Mutating a minibinder against a bacterial acyl carrier protein dehydratase

The target was a 3-hydroxymyristoyl/3-hydroxydecanoyl-(acyl carrier protein) dehydratase from Hyphomicrobiales, or possibly one domain of it. Its site comprised an exposed β-strand edge, a neighbouring helical surface and adjoining loops.

Target sequence: MTMEIMRASSAPVDIAGQIFQYDYFTDHFRDETFSFREFLIDAESVSCIVDLDSYEPTNVSLLLLDRILQSLGFAVSAYILQQQGRQFKFLFIKGIRWNFAGPIRPGRPVRLQSTYDMQFLSPRKAVCTFDGTVNDGKAAFNVAIEIFSPHEAPWDIETSPIPASN

Starting binder, 63 residues: MLRQLTYNVNGEEETVTVDPFTGSARELVRVLQSQYPDDVRVSVSVRQNPDGSIRIDIDYERR

Here is the predicted structure of the unmutated complex.
Amino acid sequence: MTMEIMRASSAPVDIAGQIFQYDYFTDHFRDETFSFREFLIDAESVSCIVDLDSYEPTNVSLLLLDRILQSLGFAVSAYILQQQGRQFKFLFIKGIRWNFAGPIRPGRPVRLQSTYDMQFLSPRKAVCTFDGTVNDGKAAFNVAIEIFSPHEAPWDIETSPIPASN
Amino acid sequence: MLRQLTYNVNGEEETVTVDPFTGSARELVRVLQSQYPDDVRVSVSVRQNPDGSIRIDIDYERR
Repeated sequence: MTMEIMRASSAPVDIAGQIFQYDYFTDHFRDETFSFREFLIDAESVSCIVDLDSYEPTNVSLLLLDRILQSLGFAVSAYILQQQGRQFKFLFIKGIRWNFAGPIRPGRPVRLQSTYDMQFLSPRKAVCTFDGTVNDGKAAFNVAIEIFSPHEAPWDIETSPIPASN
Repeated sequence: MLRQLTYNVNGEEETVTVDPFTGSARELVRVLQSQYPDDVRVSVSVRQNPDGSIRIDIDYERR
């Protein structure tokens, strides 16, 4: 199946708000806040600007960056499924791989750029992976998001070819 | 040789000495684990690459 290339205008925060109902973060998160703007999605990539209010004056904390990437991964994964007419039960962050060339500085917006690839492993499970950068490569990341369909509404995906017949 | 990394923990800055084989990953795991529910296990690996950049791998496993 070929996904049509779609250019999302300023991707609405409301998609991220729906996804946060599946967020398992505790109430201990601080006064640090963030929001996305200029959220551009096409068939293979996403970019956005993150406005944030960092508690730490010298660097954006790993904890805040973790929340930002989880939210981005959830928002993009949910958007892709929605464009395909597919439901999901919940989204789960599987892992993050970071490479930091240096600290990410607060006091100005943070720019994210990432490619993504959603792979359906079964009618009930998918993984969406992201490979991207922060601030033109000041840091690089890889994120994996697991997605599960509702039990009663498995996805109508093409199955893998039947393994070797002879 | 040990390296120093600075983390922000609950709004407080902490400096930990990084030993790629033993010490600093435990502290980072403790901090990250405190941000997630008890049914999520967080595993962290931290190392410094030869060019001086820092590699951090975080894995999340639901019990």

The binder's second strand paired with target residues Lys94 to Phe100, while its helix lay against target Leu62 and Leu63. Each step was compared with the baseline, the best design up to that point. All structures and binding effects described here came from computation rather than experiment.

1. Ser45Thr was predicted to leave binding about the same. Neither residue at this position in the binder's first strand made steady contact with the target. The pose shifted and binder Arg62 gained a salt bridge to target Glu146, without clear benefit, so the starting design remained the baseline.

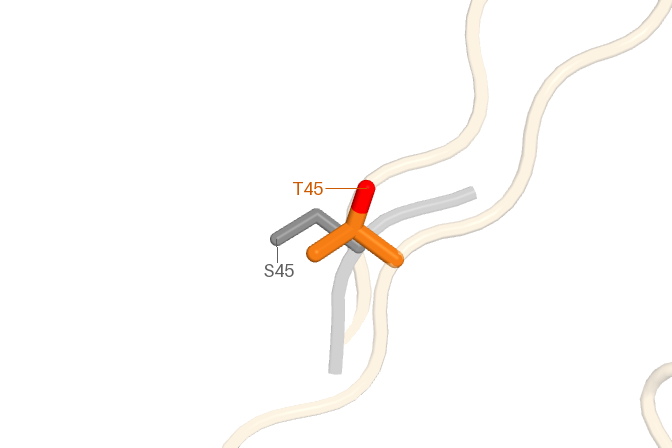
Ser45Thr, with no target residue near enough to draw; close-ups show the old side chain in gray, the new in orange and target residues in blue. These views use one predicted model apiece and draw its polar contacts as dashes; some don't hold up in repeat predictions, and the text doesn't count them.

2. Glu13Gln made little difference by the score and was not kept. It removed a charge from a binder loop position that had no lasting target contact before or after. Elsewhere, binder Phe21 came to rest on target Phe100.

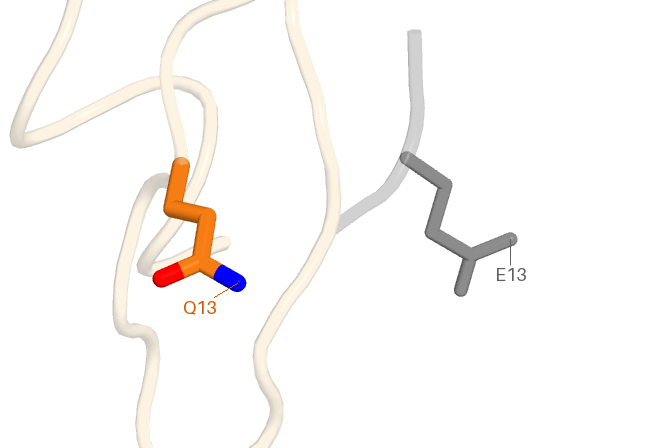
Glu13Gln, with the old binder laid onto the new pose and no target residue near enough to draw.

3. Tyr60Asp was predicted to impair binding severely. In the binder's second strand, Tyr60 had hydrogen-bonded to target Asp66, packed along Ile93 to Ile96 and paired its backbone with Lys94. With aspartate, no reliable pose emerged. Losing the ring and placing a negative charge near target Asp66 were both plausible causes, and tyrosine stayed.

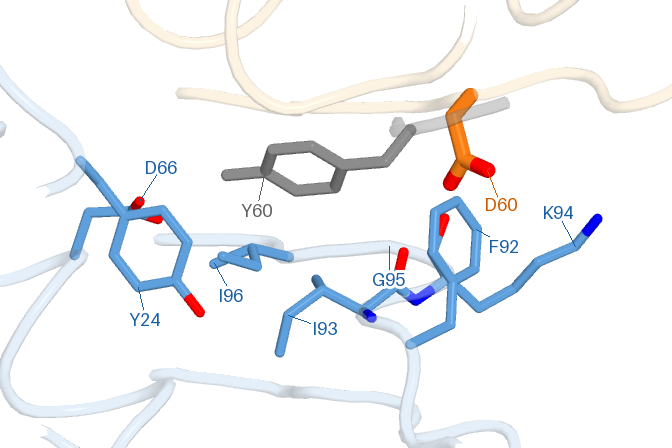
Tyr60Asp, with target Tyr24, Asp66 and Phe92 to Ile96.

4. Val40Arg was inferior by the score. Valine, in the binder's first strand, had no steady target contact, whereas arginine reached target Phe92. The pose moved, and binder Tyr60 gained a hydrogen bond to target Gln70. These gains did not explain the decline; valine's preference for strands may have mattered more. The mutation was discarded.

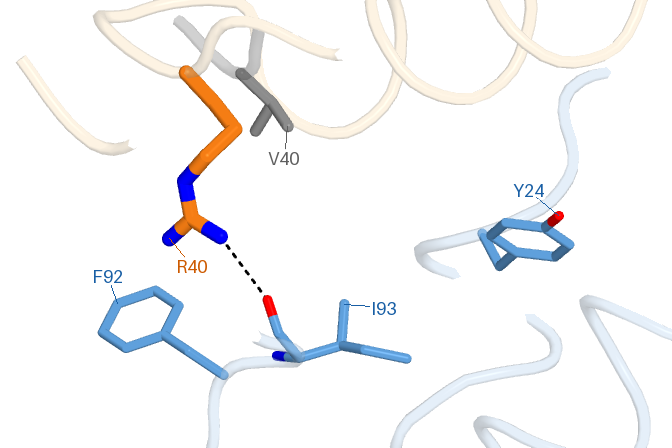
Val40Arg, with target Tyr24, Phe92 and Ile93.

5. Glu13Ser left predicted binding essentially unchanged, and the baseline stood. Although the pose shifted, serine engaged the target no more than glutamate had. Together with step 2, this suggested that the loop position needed neither its charge nor its length.

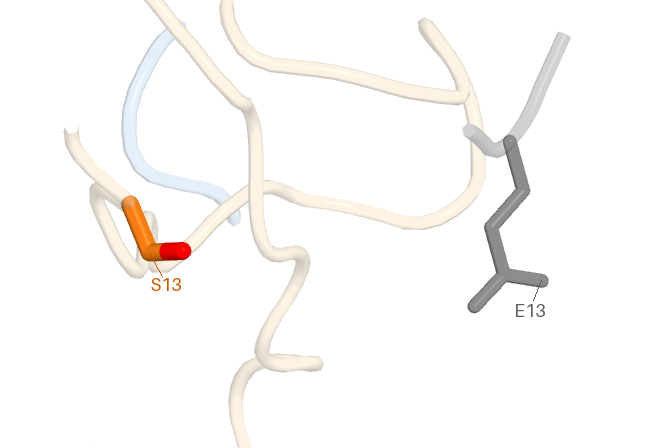
Glu13Ser, with the old binder laid onto the new pose and no target residue near enough to draw.

6. Tyr60Glu was far inferior by the score and was rejected. As with aspartate, the binder could not be placed with confidence. The longer acid apparently could replace neither tyrosine's packing on the target strand nor its hydrogen bond to target Asp66, a carboxylate that would tend to repel it.

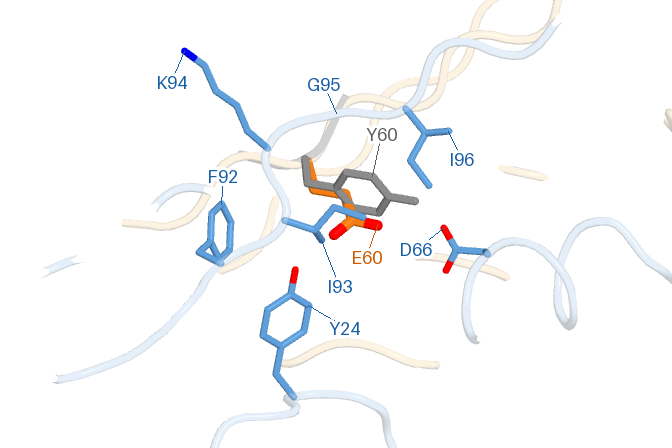
Tyr60Glu laid onto the earlier design's pose, with target Tyr24, Asp66 and Phe92 to Ile96.

7. Leu28Met had no appreciable effect on predicted binding. Both side chains packed from the binder's helix onto target Leu62, suggesting that either hydrophobic shape served. The pose shifted and the salt bridge from binder Arg62 to target Glu146 appeared again, but leucine was retained.

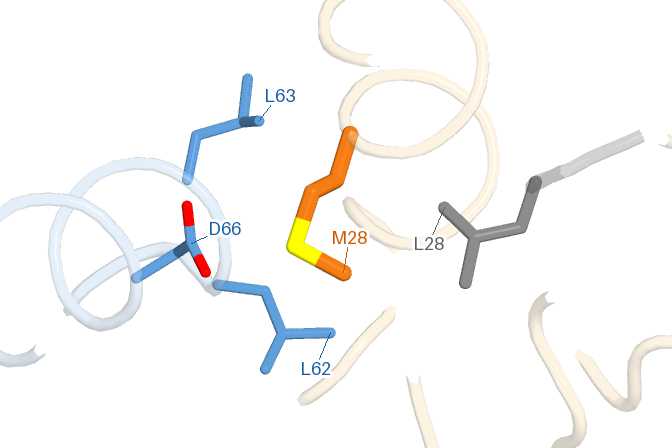
Leu28Met, with the old binder laid onto the new pose, beside target Leu62, Leu63 and Asp66.

8. Arg55Pro was predicted to impair binding. Arginine, in the binder's second strand, had packed on target Arg97 despite their like charges; proline only grazed target Trp98 and Asn99. The pose shifted, and binder Asn49 lost its hydrogen bond to target Asn99. The lost packing and proline's poor fit in strands probably outweighed any relief of repulsion, and the baseline was unchanged.

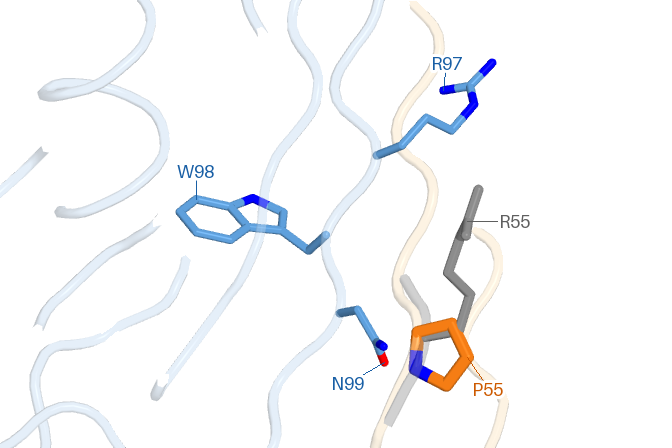
Arg55Pro, with target Arg97, Trp98 and Asn99.

9. Leu32Arg was predicted to improve binding greatly. Leucine had packed from the binder's helix onto target Leu63. Arginine instead hydrogen-bonded to that residue's backbone, formed a salt bridge with target Asp66 and packed on target Phe25. Its long chain and charged tip evidently suited a patch that was partly nonpolar and partly acidic. In the shifted pose, binder Glu27 paired with target Arg30, and binder Phe21 and Leu28 packed on target Phe100 and Asp66 respectively, although binder Tyr60 left target Gly95. This variant became the baseline.

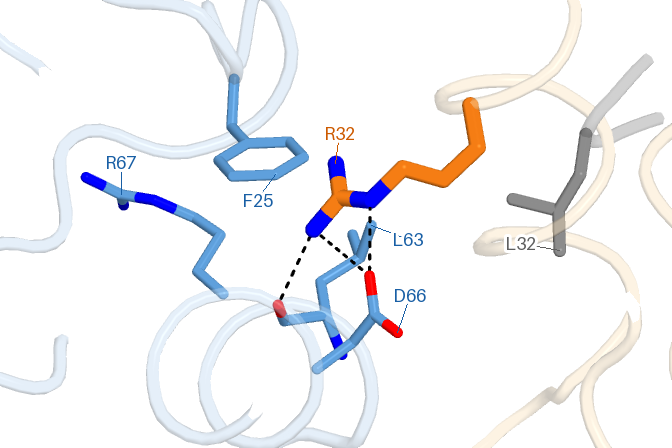
Leu32Arg, with the old binder laid onto the new pose, beside target Phe25, Leu63, Asp66 and Arg67.

10. Ile56Val was superior by the score. Like isoleucine, valine in the binder's second strand packed on target Leu62 and Phe100 and paired its backbone with Trp98. Binder Ser24 gained a hydrogen bond to the backbone of target Leu62, while binder Ile58 lost its packing on that residue. The smaller side chain may have let the helix settle more favorably. The baseline now carried Leu32Arg/Ile56Val.

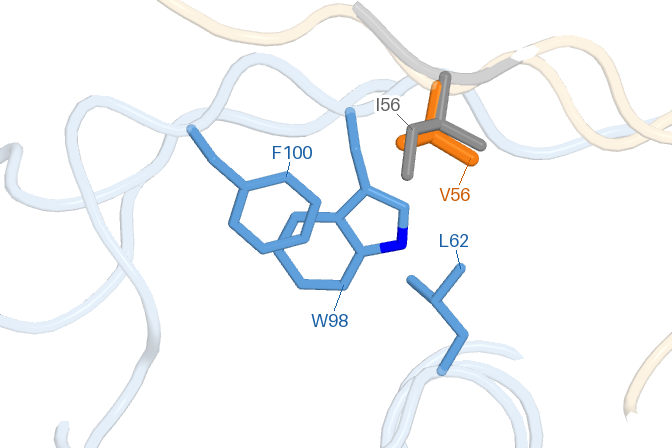
Ile56Val, with target Leu62, Trp98 and Phe100.

11. Glu12Tyr lowered predicted binding and was dropped. Neither residue at this binder loop position held a target contact, so the effect was presumably indirect. Binder Phe21 gained packing on target Gly102, but binder Ser24 lost its hydrogen bond to target Leu62, and binder Tyr36 no longer packed on target Tyr24.

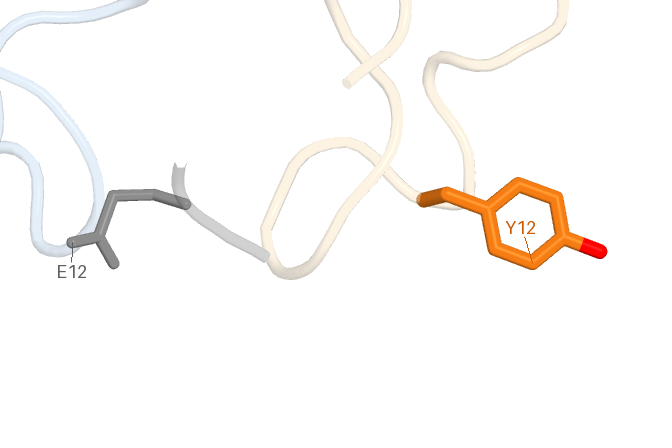
Glu12Tyr, with the old binder laid onto the new pose and no target residue near enough to draw.

12. Ala25Val proved far inferior by the score. Both residues, in the binder's helix, only brushed target Leu62. Binder Ser24 stopped packing on that leucine, while binder Phe21, Thr22 and Ile58 gained contacts with target Gly102, Phe100 and Asp66 respectively. These changes hardly explained so large a loss. Valine, bulkier and less suited to helices, may have disturbed the helix's seating, and alanine was kept.

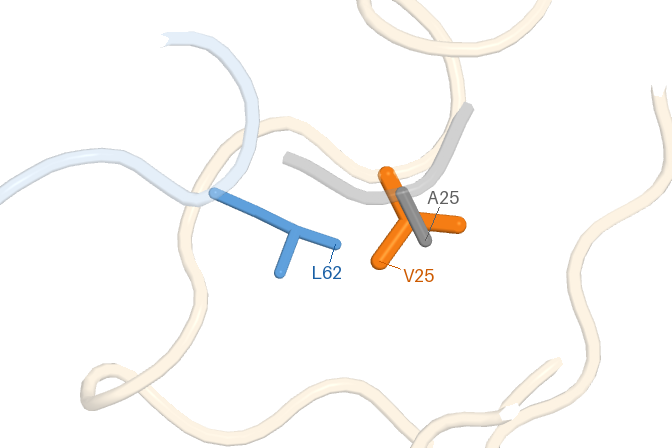
Ala25Val, with target Leu62.

13. Arg55Phe was predicted to impair binding, so arginine remained. Phenylalanine still packed on target Arg97 and removed the like-charge pairing. However, binder Asp57 lost its packing on Arg97, binder Ile58 its backbone hydrogen bond to Arg97, and binder Ser24 its bond to target Leu62. As with proline, removing the charge did not help, perhaps because arginine supported the surrounding contacts.

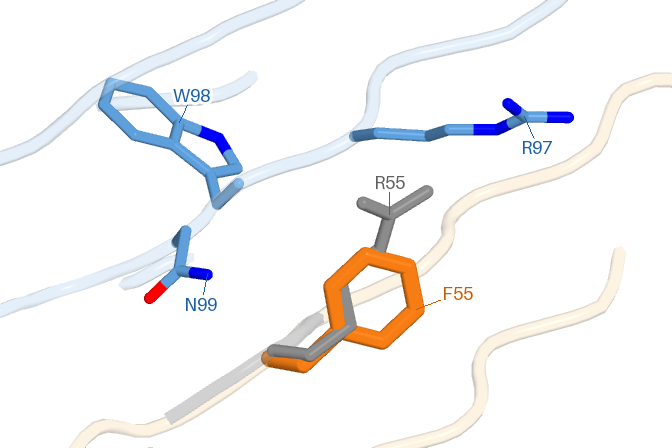
Arg55Phe, with target Arg97, Trp98 and Asn99.

14. Tyr60Phe caused a large fall in predicted binding and was not adopted. The ring still packed on the target strand, and backbone pairing with Lys94 survived, but the hydroxyl's hydrogen bonds to target Asp66 and Gln70 vanished. Amid other rearrangements, binder Arg32 lost its bond to the backbone of target Leu63. Since both acids had also fared poorly, the position appeared to need a hydrogen-bond donor held at the ring's far end.

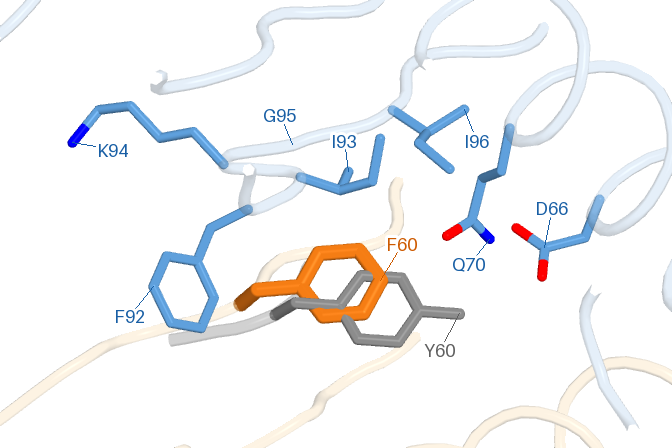
Tyr60Phe, with target Asp66, Gln70 and Phe92 to Ile96.

15. Asp59Ser was inferior by the score. Aspartate, in the binder's second strand, had formed a salt bridge with target Arg97, whereas serine merely skimmed target Lys94 and Gly95. Binder Asp57 also lost its packing on Arg97, and binder Ile58 its backbone hydrogen bond to it. The acid probably helped hold that arginine in position, and it was retained.

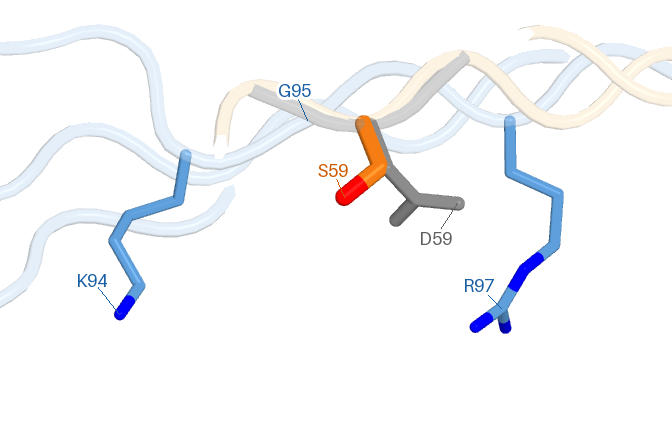
Asp59Ser, with target Lys94, Gly95 and Arg97.

16. Asp57Gly was predicted to impair binding sharply. On the same binder strand, aspartate had packed against target Arg97 and formed a salt bridge with it; glycine scarcely reached target Ile96 and Arg97. Binder Arg32 lost its bond to target Leu63, and binder Tyr36 its packing on target Tyr24. Glycine likely both removed an ion pair and loosened the strand, and the baseline stood.

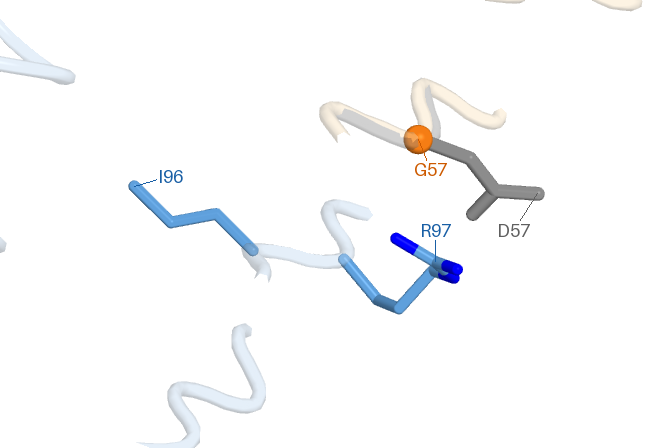
Asp57Gly, with target Ile96 and Arg97.

The best design was therefore Leu32Arg/Ile56Val, which was far superior to the start by the score and had a confidently predicted interface.

Final sequence: MLRQLTYNVNGEEETVTVDPFTGSARELVRVRQSQYPDDVRVSVSVRQNPDGSIRVDIDYERR

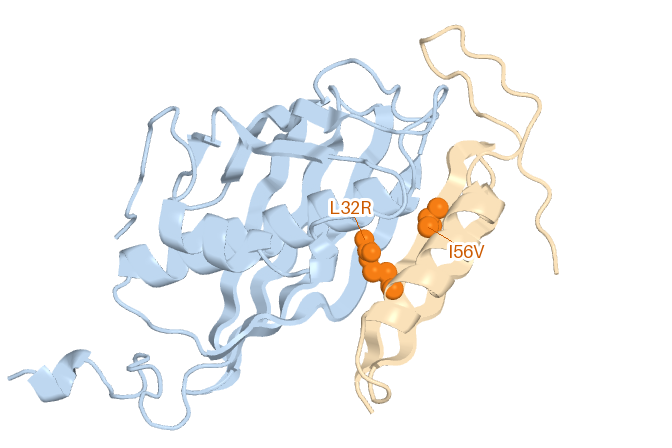
The final complex, with the target in pale blue, the binder in pale orange and side chains that differ from the start as orange spheres.

For this target, the predictions favored an intact binder strand whose positions 54, 56, 58 and 60 paired with target Phe100, Trp98, Ile96 and Lys94. On that strand they favored a compact valine at 56 against target Leu62 and Phe100, aspartates at 57 and 59 for target Arg97, arginine at 55, and tyrosine at 60 to reach target Asp66 and Gln70. In the binder's helix they favored arginine at 32 for target Asp66 and the Leu63 backbone, leucine or methionine at 28, and a small alanine at 25. They disfavored acids or phenylalanine at 60, loss of either aspartate, proline or phenylalanine at 55, and larger side chains at 25. Away from the main contacts, the mutations at binder positions 13 and 45 were neutral, while tyrosine at 12 and arginine at 40 were predicted to be best avoided.